An arginine projects from a β-strand of the carbon storage regulator of Pseudomonadaceae, offering a binder both a positive charge and a long stem to lean on. This protein is our target, and the binder is an antibody Fv. Every structure and binding effect described here is computed, and none is measured.

Target sequence: MGYLTLSRRPGEKLRLTVAPGANLDDLVRHLTTDGVTIMCGEVSGGRVRLAIHAPAELKVLRAELMEDTSTEV

Starting design: VH: QVQLVESGGGVVQPGRSLRLSCAASGFTFSDFNMHWVRQAPGKGLEWVALIRDDGSEKYYSDSVKGRFTISRDNSKNTLYLQLKSLRPDDTAVYYCVGRHIDDGDGLLQHWGQGTLVTVSS VL: DIQMTQSPSSLSASIGDRVTITCRASRHIAVFLNWYQHKPGRAPKLLIYEASKLQAGVPSRFSGSGSGTDFTFTISSLQPEDFATYYCQQDAIDNKAFGGGTKVDIK

Folding the sequences together gives this model.
């Protein structure tokens, strides 16, 4: 379990999913004891920096490509 | 070439004012948040002030709040620091620092070489 | 505001030595911590960002670790060009406070 950092603009998403092969009993235990912490950092250039501390049983993904593949420029 | 060039430093008496300038070239100035950082003789680095890329927000260290004003003119690629009510402990080299608003896989920064402000009675 | 406490304030070391510097934040800053090298007559140089990420072009003998409030900076084998003053800086909030610095001198 460690920190993942990323930045998000308004309208952008992140997704938490169960990691492939994760032990579900361990996941529940870690969520019950530690949870998921999302720290907001500096806001700059229309972006917020995020630091996410989550159990190893969770995978953190940038979700914008999975929901809309027809992005206009 | 990327450059940040500070100017406006000099020797002044306590209680007087100075205006520092920082001229930027070789990069897109409006893509950068701008900072002032200073170092007093024999002392460490001290962050002084920050202004957002579009000038919308300004932040100051407690040591300078109410006395210093940061500003920028993106049409002239220039950062400013107005120093009022100067004290001897404001004596320092003042660095202009740019930090890119979209830092991807790195923390893109540009530093000037500094300008000396000496406040002596 | 977040205060950064850096130690030691100075140290003496020989070429080839392992050097360790620590930094403590007064509040939790996750991994939003930078390390800089500063030599007289030059602008400070960013070495490490986000506590452990090496800036491009920086030698791999430099490393950082830690999260939350306690951070460590290490030079694995000191070189002649590494005699300088080193600073941590919190980067979590807008008030970008530096630590007090660590001067690394030749023994």
């Amino acid at each position: 379990m460690g920190y993942l950092t990323l930045s998000r603009r308004p309208g952008e998403k992140l997704r938490l999913t169960v990691a492939p092969g994760a032990n579900l009993d361990d996941l529940v235990r870690h969520l019950t004891t530690d949870g998921v912490t999302i720290m907001c950092g500096e806001v700059s250039g229309g972006r917020v920096r995020l630091a996410i501390h989550a159990p190893a049983e969770l995978k953190v993904l940038r979700a914008e490509l999975m929901e809309d593949t027809s992005t206009e420029v | 070439q990327v450059q940040l060039v500070e100017s406006g430093g000099g020797v002044v008496q306590p209680g007087r004012s100075l205006r520092l300038s920082c001229a930027a070239s070789g990069f897109t100035f409006s893509d950068f948040n701008m900072h002032w950082v200073r170092q007093a003789p024999g002392k460490g680095l001290e962050w002084v002030a920050l202004i957002r890329d579009d000038g919308s927000e300004k932040y100051y260290s407690d040591s300078v709040k109410g006395r210093f004003t940061i500003s920028r003119d993106n049409s002239k690629n220039t950062l400013y620091l107005q120093l009022k009510s100067l004290r001897p402990d404001d004596t320092a080299v003042y660095y202009c620092v740019g930090r890119h608003i979209d830092d991807g896989d790195g923390l893109l920064q540009h530093w000037g070489q500094g300008t000396l402000v000496t406040v002596s009675s | 505001d977040i205060q950064m406490t850096q130690s030691p304030s100075s140290l003496s070391a020989s070429i080839g030595d392992r050097v360790t510097i620590t930094c403590r934040a007064s509040r939790h800053i996750a991994v939003f911590l930078n390390w800089y090298q500063h030599k007289p007559g030059r602008a400070p140089k960013l070495l490490i960002y986000e506590a452990s990420k090496l800036q491009a072009g920086v030698p791999s003998r430099f490393s950082g670790s830690g999260s939350g409030t306690d951070f460590t900076f290490t030079i694995s084998s000191l070189q002649p060009e590494d005699f300088a003053t080193y600073y941590c800086q919190q980067d979590a909030i807008d008030n970008k406070a530096f630590g007090g610095g660590t001067k690394v001198d030749i023994k």

Binder residues carry H: for the heavy chain or L: for the light chain, numbered sequentially along each. Target residues have no prefix.

The arginine is R49. At the start, L:F32 rests against it, while L:E50 and L:D91 pair with its charge. To one side, light-chain residues cover Y3, T5 and M39. To the other, H:R52 and L:K96 form salt bridges with E42, and H:N33 hydrogen-bonds to S44.

## Trial 1: L:32, L:53 and L:92

We swap F to M at position L:32, K to R at position L:53 and A to L at position L:92. L:F32 lies against T5, M39, R49 and A51, L:K53 grazes T5, and L:A92 shares a backbone hydrogen bond with E42.

The variant ranks worse than the starting design. L:M32 keeps T5 and R49 but loses M39 and A51, and L:R53 finds no lasting partner. L:L92 retains the backbone bond and adds packing on M39 and G41. A flexible methionine may cover this surface less well than a flat ring, though the swaps are not tested separately.

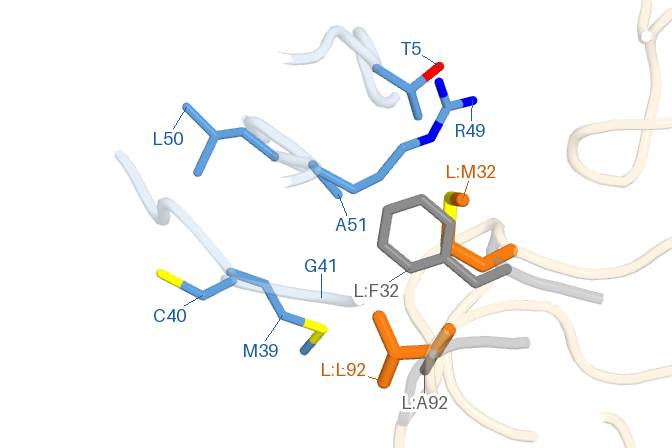
F to M at L:32 and A to L at L:92 near T5, M39, G41, R49 and A51, with old side chains gray, new ones orange and target residues blue. Only one of the repeated predictions is pictured each time, with dashes for its possible hydrogen bonds; the discussion ignores those that don't recur across predictions.

## Trial 2: H:104, L:28 and L:94

The swaps are G to E at position H:104, H to Y at position L:28 and D to N at position L:94. H:G104 has no regular contact, L:H28 packs against and hydrogen-bonds to Y3, and L:D94 sits near the like-charged E42.

Predicted affinity rises, and this becomes the running best. H:E104 forms a salt bridge with R47, and its neighbour H:D103 gains one with R49. L:Y28 keeps the bond to Y3 and packs on M39, while neutral L:N94 only brushes E42. Added attraction, reduced repulsion and new packing could each contribute.

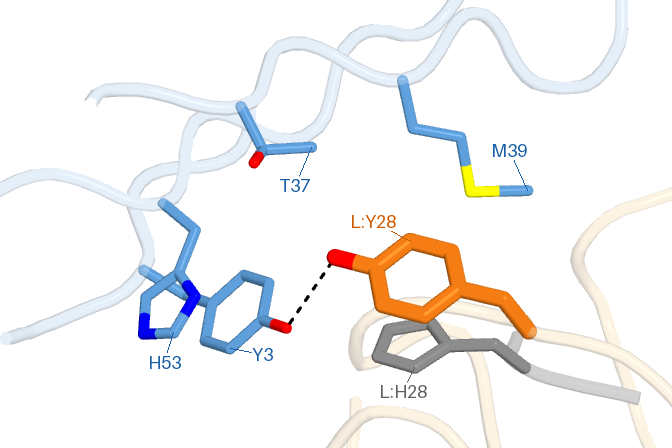
H to Y at L:28, with Y3, T37, M39 and H53 of the target.

## Trial 3: H:103

The single swap is D to E at position H:103, where the aspartate hydrogen-bonds to S7 and pairs with R49.

The two designs rank about equally, so the running best stands. Glutamate keeps the salt bridge but drops the bond to S7, which suggests that this bond adds little.

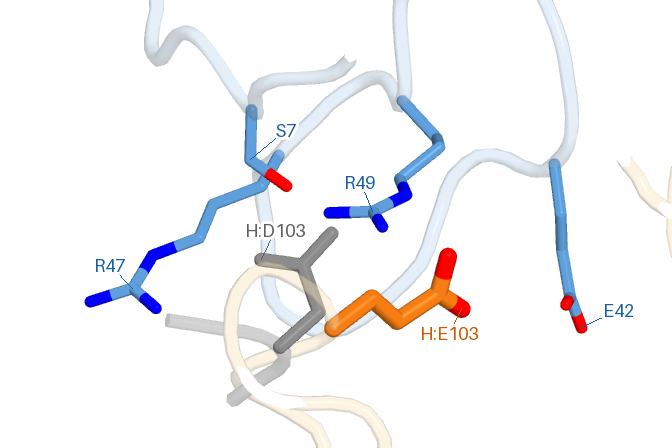
D to E at H:103, with S7, R47 and R49.

## Trial 4: H:33, H:50 and L:92

We swap N to Y at position H:33, L to V at position H:50 and A to V at position L:92. H:N33 hydrogen-bonds to S44, H:L50 just reaches E42, and L:A92 bonds to E42 backbone to backbone.

This design is far inferior by the score. The complex cannot be placed with confidence, so there are no new contacts to read. A bulky ring replacing a small polar group may crowd the interface, but either valine could also be responsible.

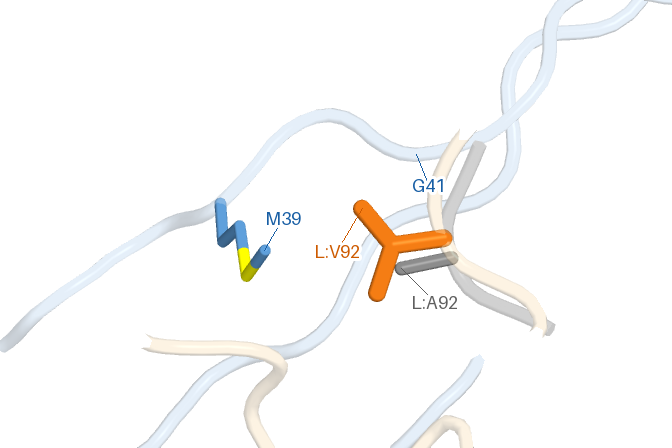
A to V at L:92, with M39 and G41.

## Trial 5: H:101, L:50 and L:91

Here the swaps are I to P at position H:101, E to K at position L:50 and D to V at position L:91. H:I101 grazes S44. Both acids pair with R49; L:E50 also packs against and hydrogen-bonds to T5, while L:D91 makes a backbone hydrogen bond to R49 and lies near E42.

The combination is predicted to weaken binding. H:P101 still grazes S44, and L:K50 still bonds to T5 but brings a positive charge close to R49. L:V91 only brushes E42, and H:D103 loses its salt bridge too. Stripping R49 of acidic partners is the likely cost.

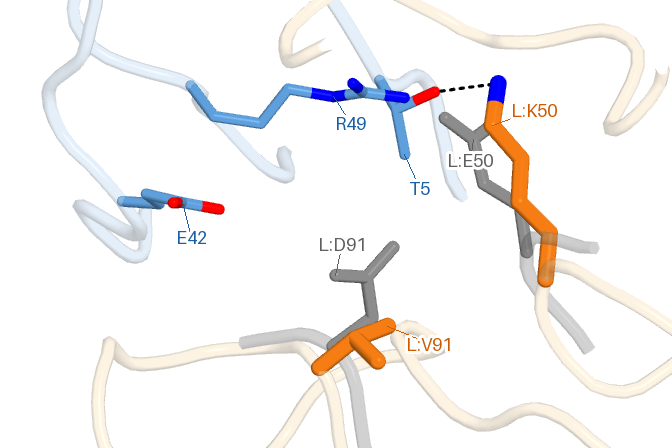
E to K at L:50 and D to V at L:91, with T5, E42 and R49.

## Trial 6: H:102, L:29 and L:53

We swap D to E at position H:102, I to F at position L:29 and K to T at position L:53. The old residues make only glancing contact, with R47, M39 and T5 respectively.

Predicted affinity falls sharply. Yet H:E102 gains a salt bridge to R9, L:F29 packs on M39, H:I101 meets G45 and H:E104 bonds to S7. Against that, L:T53 leaves the target and H:D103 loses R49. These contacts do not explain so large a drop.

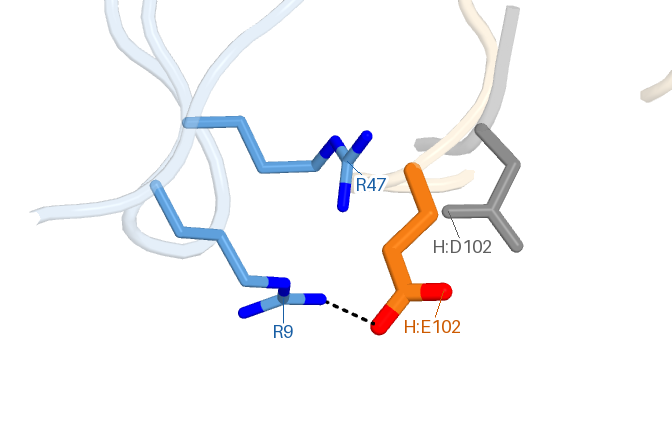
D to E at H:102, with R9 and R47.

## Trial 7: L:28, L:31 and L:94

The swaps are Y to H at position L:28, V to P at position L:31 and N to G at position L:94. L:Y28 bonds to Y3 and packs on M39, L:V31 rests on Y3, and L:N94 brushes E42.

The variant ranks far worse, and no reliable binding arrangement emerges. Histidine at L:28 is compatible with the starting complex, so suspicion falls more on the other swaps. Proline restricts a backbone and glycine loosens it, and either might reshape a contacting loop.

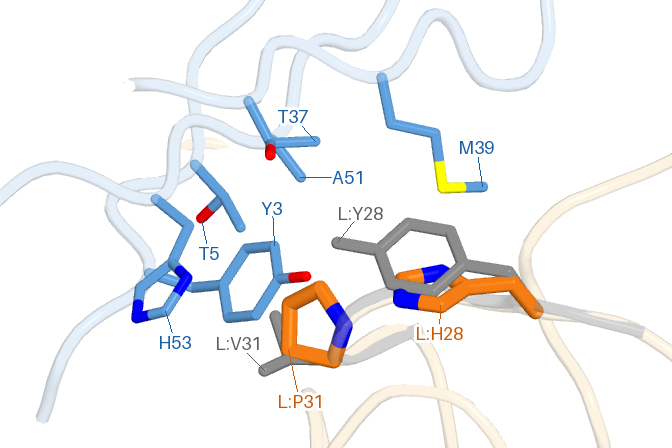
Y to H at L:28 and V to P at L:31, with Y3, T5, T37 and M39.

## Trial 8: H:103, L:32 and L:50

We swap D to Y at position H:103, F to V at position L:32 and E to S at position L:50. All the old residues touch R49. H:D103 also bonds to S7, L:F32 covers T5, M39 and A51, and L:E50 holds T5.

The design is predicted to bind much more weakly, and its placement on the target is uncertain. Removing acids and a broad ring together probably leaves R49 poorly accommodated, though no single swap can be blamed.

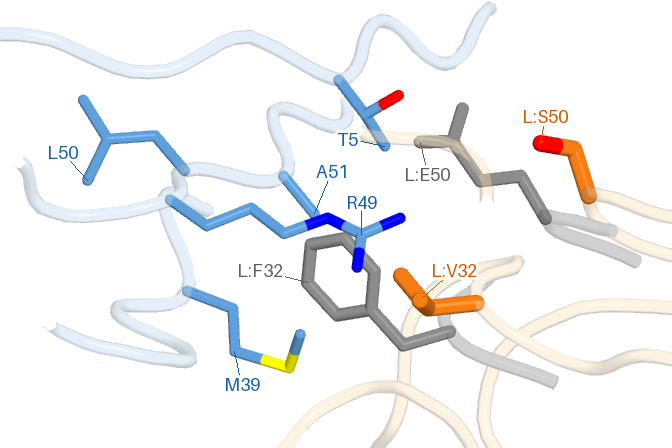
F to V at L:32 and E to S at L:50, with T5, M39, R49 and A51.

## Trial 9: L:29

The only swap is I to T at position L:29, whose isoleucine makes slight contact with M39.

The result is inferior by the score. Threonine touches M39 just as lightly, but in the other chain H:D103 loses its salt bridge with R49. Position L:29 commonly points inward to support the first light-chain binding loop, CDR-L1, so a smaller, polar residue may unsettle the fit indirectly.

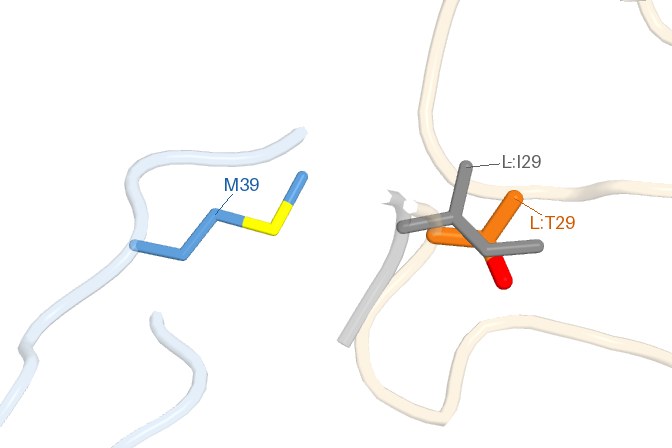
I to T at L:29, with M39.

## Trial 10: H:99, L:28 and L:30

The swaps are R to F at position H:99, Y to G at position L:28 and A to L at position L:30. H:R99 sits near the like-charged R49, L:Y28 contacts Y3 and M39, and L:A30 packs on Y3.

Predicted affinity is about level, and the running best stays. The binder shifts on the target. L:L30 spreads across Y3, T37, M39 and A51, whereas L:G28 only grazes M39 and H:F99 brushes E42 and S44. H:N33 trades S44 for E42 and the V43 backbone, while H:D103 loses R49 and L:F32 loses T5. Gains and losses appear to cancel.

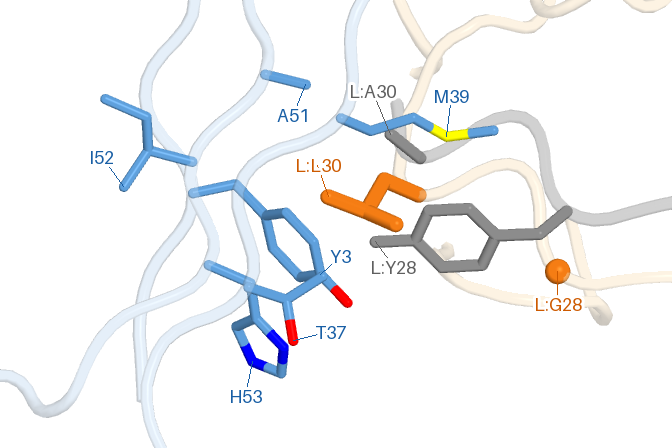
A to L at L:30 and Y to G at L:28, with Y3, T37, M39 and A51.

## Trial 11: H:106

We swap G to E at position H:106, which has no persistent contact with the target.

The ranking is essentially unchanged, and the swap is not kept. Glutamate finds no partner either, so its charge presumably sits too far away to matter.

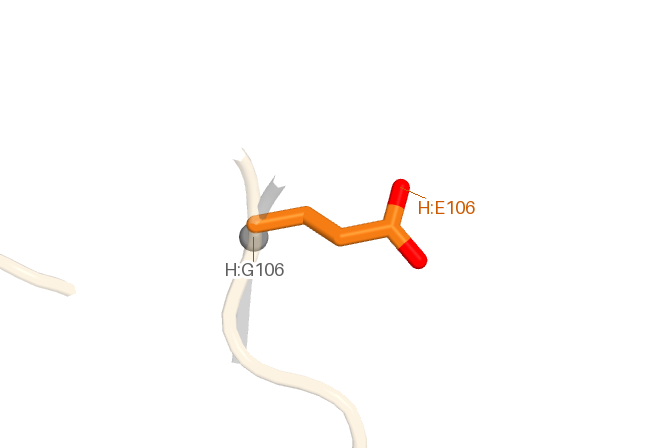
G to E at H:106, with no target residue close enough to be drawn.

## Trial 12: H:103

This time the swap is D to M at position H:103. The aspartate bonds to S7 and pairs with R49.

The variant is predicted to bind much more tightly and becomes the running best. H:M103 packs against R49. Nearby, H:I101 gains a backbone hydrogen bond to S44 and packing on G45, and H:E104 bonds to S7. With L:E50 and L:D91 already available to balance R49, a flexible nonpolar chain may serve better in this arrangement than another acid, and may let the loop settle closer.

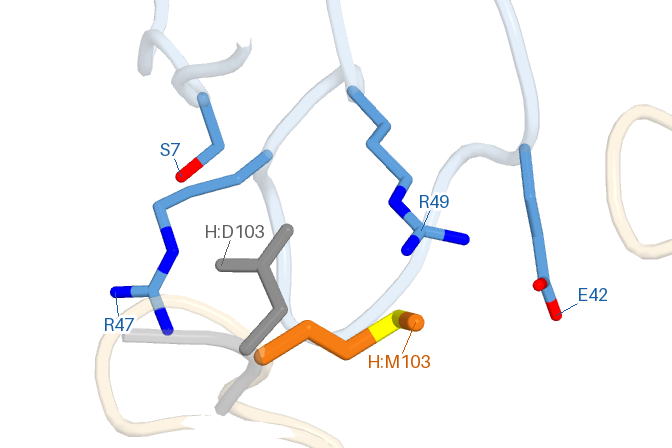
D to M at H:103, with S7, R47 and R49.

## Trial 13: H:103, H:106 and L:29

We swap M to E at position H:103, G to E at position H:106 and I to T at position L:29. H:M103 packs on R49, H:G106 stays clear of the target, and L:I29 grazes M39.

This ranks far worse. H:E103 pairs with R49, H:E106 remains free and L:T29 still grazes M39. The bonds from H:I101 to S44 and H:E104 to S7 disappear, and L:K96 comes near the like-charged R49. Giving up the methionine's gains and accepting the threonine that hurts in trial 9 may both count.

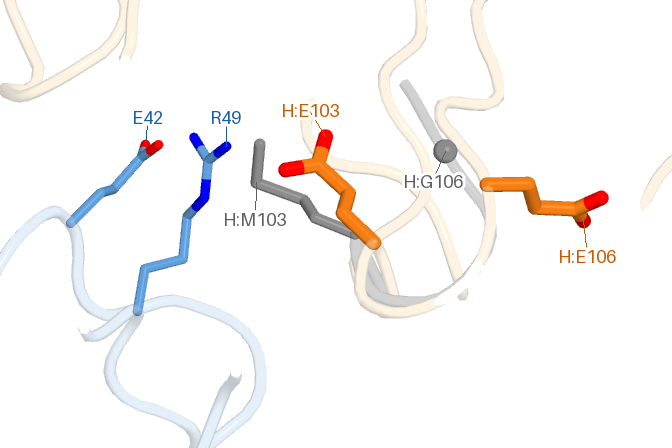
M to E at H:103 and G to E at H:106, with E42 and R49.

## Trial 14: H:103, H:108 and L:29

The swaps are M to E at position H:103, L to I at position H:108 and I to T at position L:29. H:M103 rests on R49, H:L108 has no regular target contact, and L:I29 brushes M39.

Binding is predicted to weaken greatly. Again H:E103 pairs with R49, H:I101 loses its bond to S44 and L:K96 approaches R49. H:I108 and L:T29 add no contacts. The resemblance to trial 13 points toward the swaps the two share.

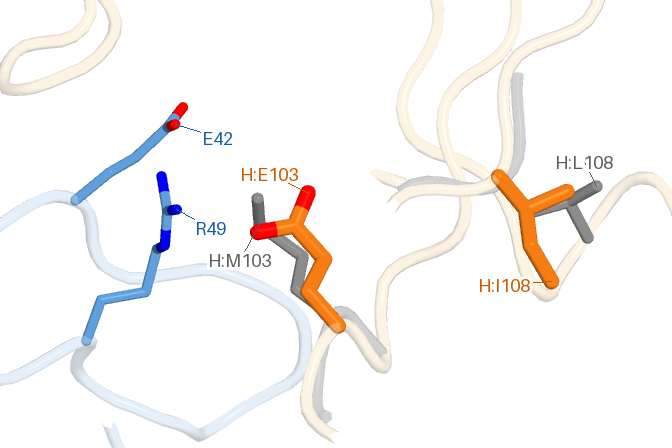
M to E at H:103 and L to I at H:108, with E42 and R49.

## Trial 15: L:29

We swap I to W at position L:29, again replacing a residue that only skims M39.

The design is far inferior by the score, with no trustworthy model of the complex. Threonine, tryptophan and, among other swaps, phenylalanine all fare poorly here. That pattern fits a supporting position that needs isoleucine's size and nonpolar character.

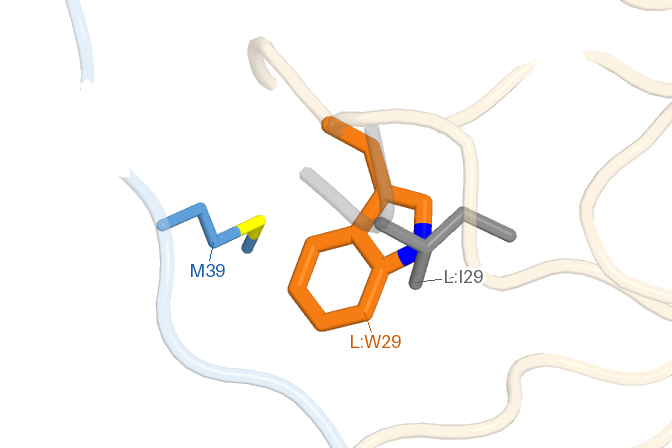
I to W at L:29, with M39.

## Trial 16: H:103, H:106 and H:108

The swaps are M to E at position H:103, G to E at position H:106 and L to I at position H:108. Of the old residues, only H:M103 steadily touches the target, at R49.

Predicted affinity rises, making this the running best. The binder shifts, and H:E103 now pairs with R9, while H:E106 and H:I108 stay off the target. H:N33 exchanges S44 for E42 and the V43 backbone, and H:R52 leaves E42 to pack on V43. Unlike trials 13 and 14, this variant keeps L:I29 and combines the swaps at H:106 and H:108. The gain probably reflects the new arrangement and cannot be assigned to one swap.

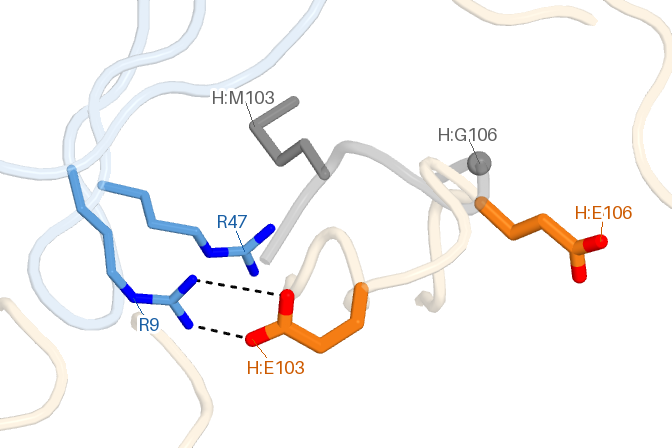
M to E at H:103 and G to E at H:106, with R9 and R47, the old binder being laid onto the new pose.

## What the target wants

The best design overall comes from trial 16. It ranks far better than the start, and its interface is modelled with confidence. It carries H:E104, L:Y28 and L:N94 from trial 2, plus H:E103, H:E106 and H:I108.

Final design: VH: QVQLVESGGGVVQPGRSLRLSCAASGFTFSDFNMHWVRQAPGKGLEWVALIRDDGSEKYYSDSVKGRFTISRDNSKNTLYLQLKSLRPDDTAVYYCVGRHIDEEDELIQHWGQGTLVTVSS VL: DIQMTQSPSSLSASIGDRVTITCRASRYIAVFLNWYQHKPGRAPKLLIYEASKLQAGVPSRFSGSGSGTDFTFTISSLQPEDFATYYCQQDAINNKAFGGGTKVDIK

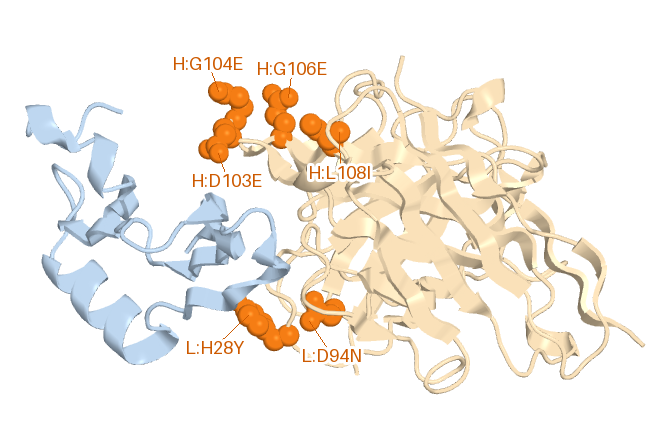
The whole final complex, with the target pale blue, the binder pale orange and side chains that differ from the start as orange spheres.

The predictions favor meeting R49 with both charge and packing. In the final model, L:E50 and H:D105 supply the acids, while L:F32 and H:I101 lie against it. Acids also suit the surrounding arginines, with H:D105 reaching R62 and H:E103 reaching R9. The preference at H:103 depends on the arrangement: methionine is favored when it faces R49, and glutamate fits when it faces R9.

Over Y3, T37, M39 and A51, the models favor aromatic and nonpolar side chains, supplied by L:Y28, L:A30, L:V31 and L:F32. Around E42 they favor the positive H:R99 and L:K96, with polar H:N33 and H:D53 hydrogen-bonding along the stretch from E42 to G45.

The clearest change to avoid is replacing L:I29, despite its slight contact with the target. Combinations that shrink L:F32, remove the acid at L:50, or put proline at L:31 or tyrosine at H:33 are also disfavored, although those swaps are never tested alone.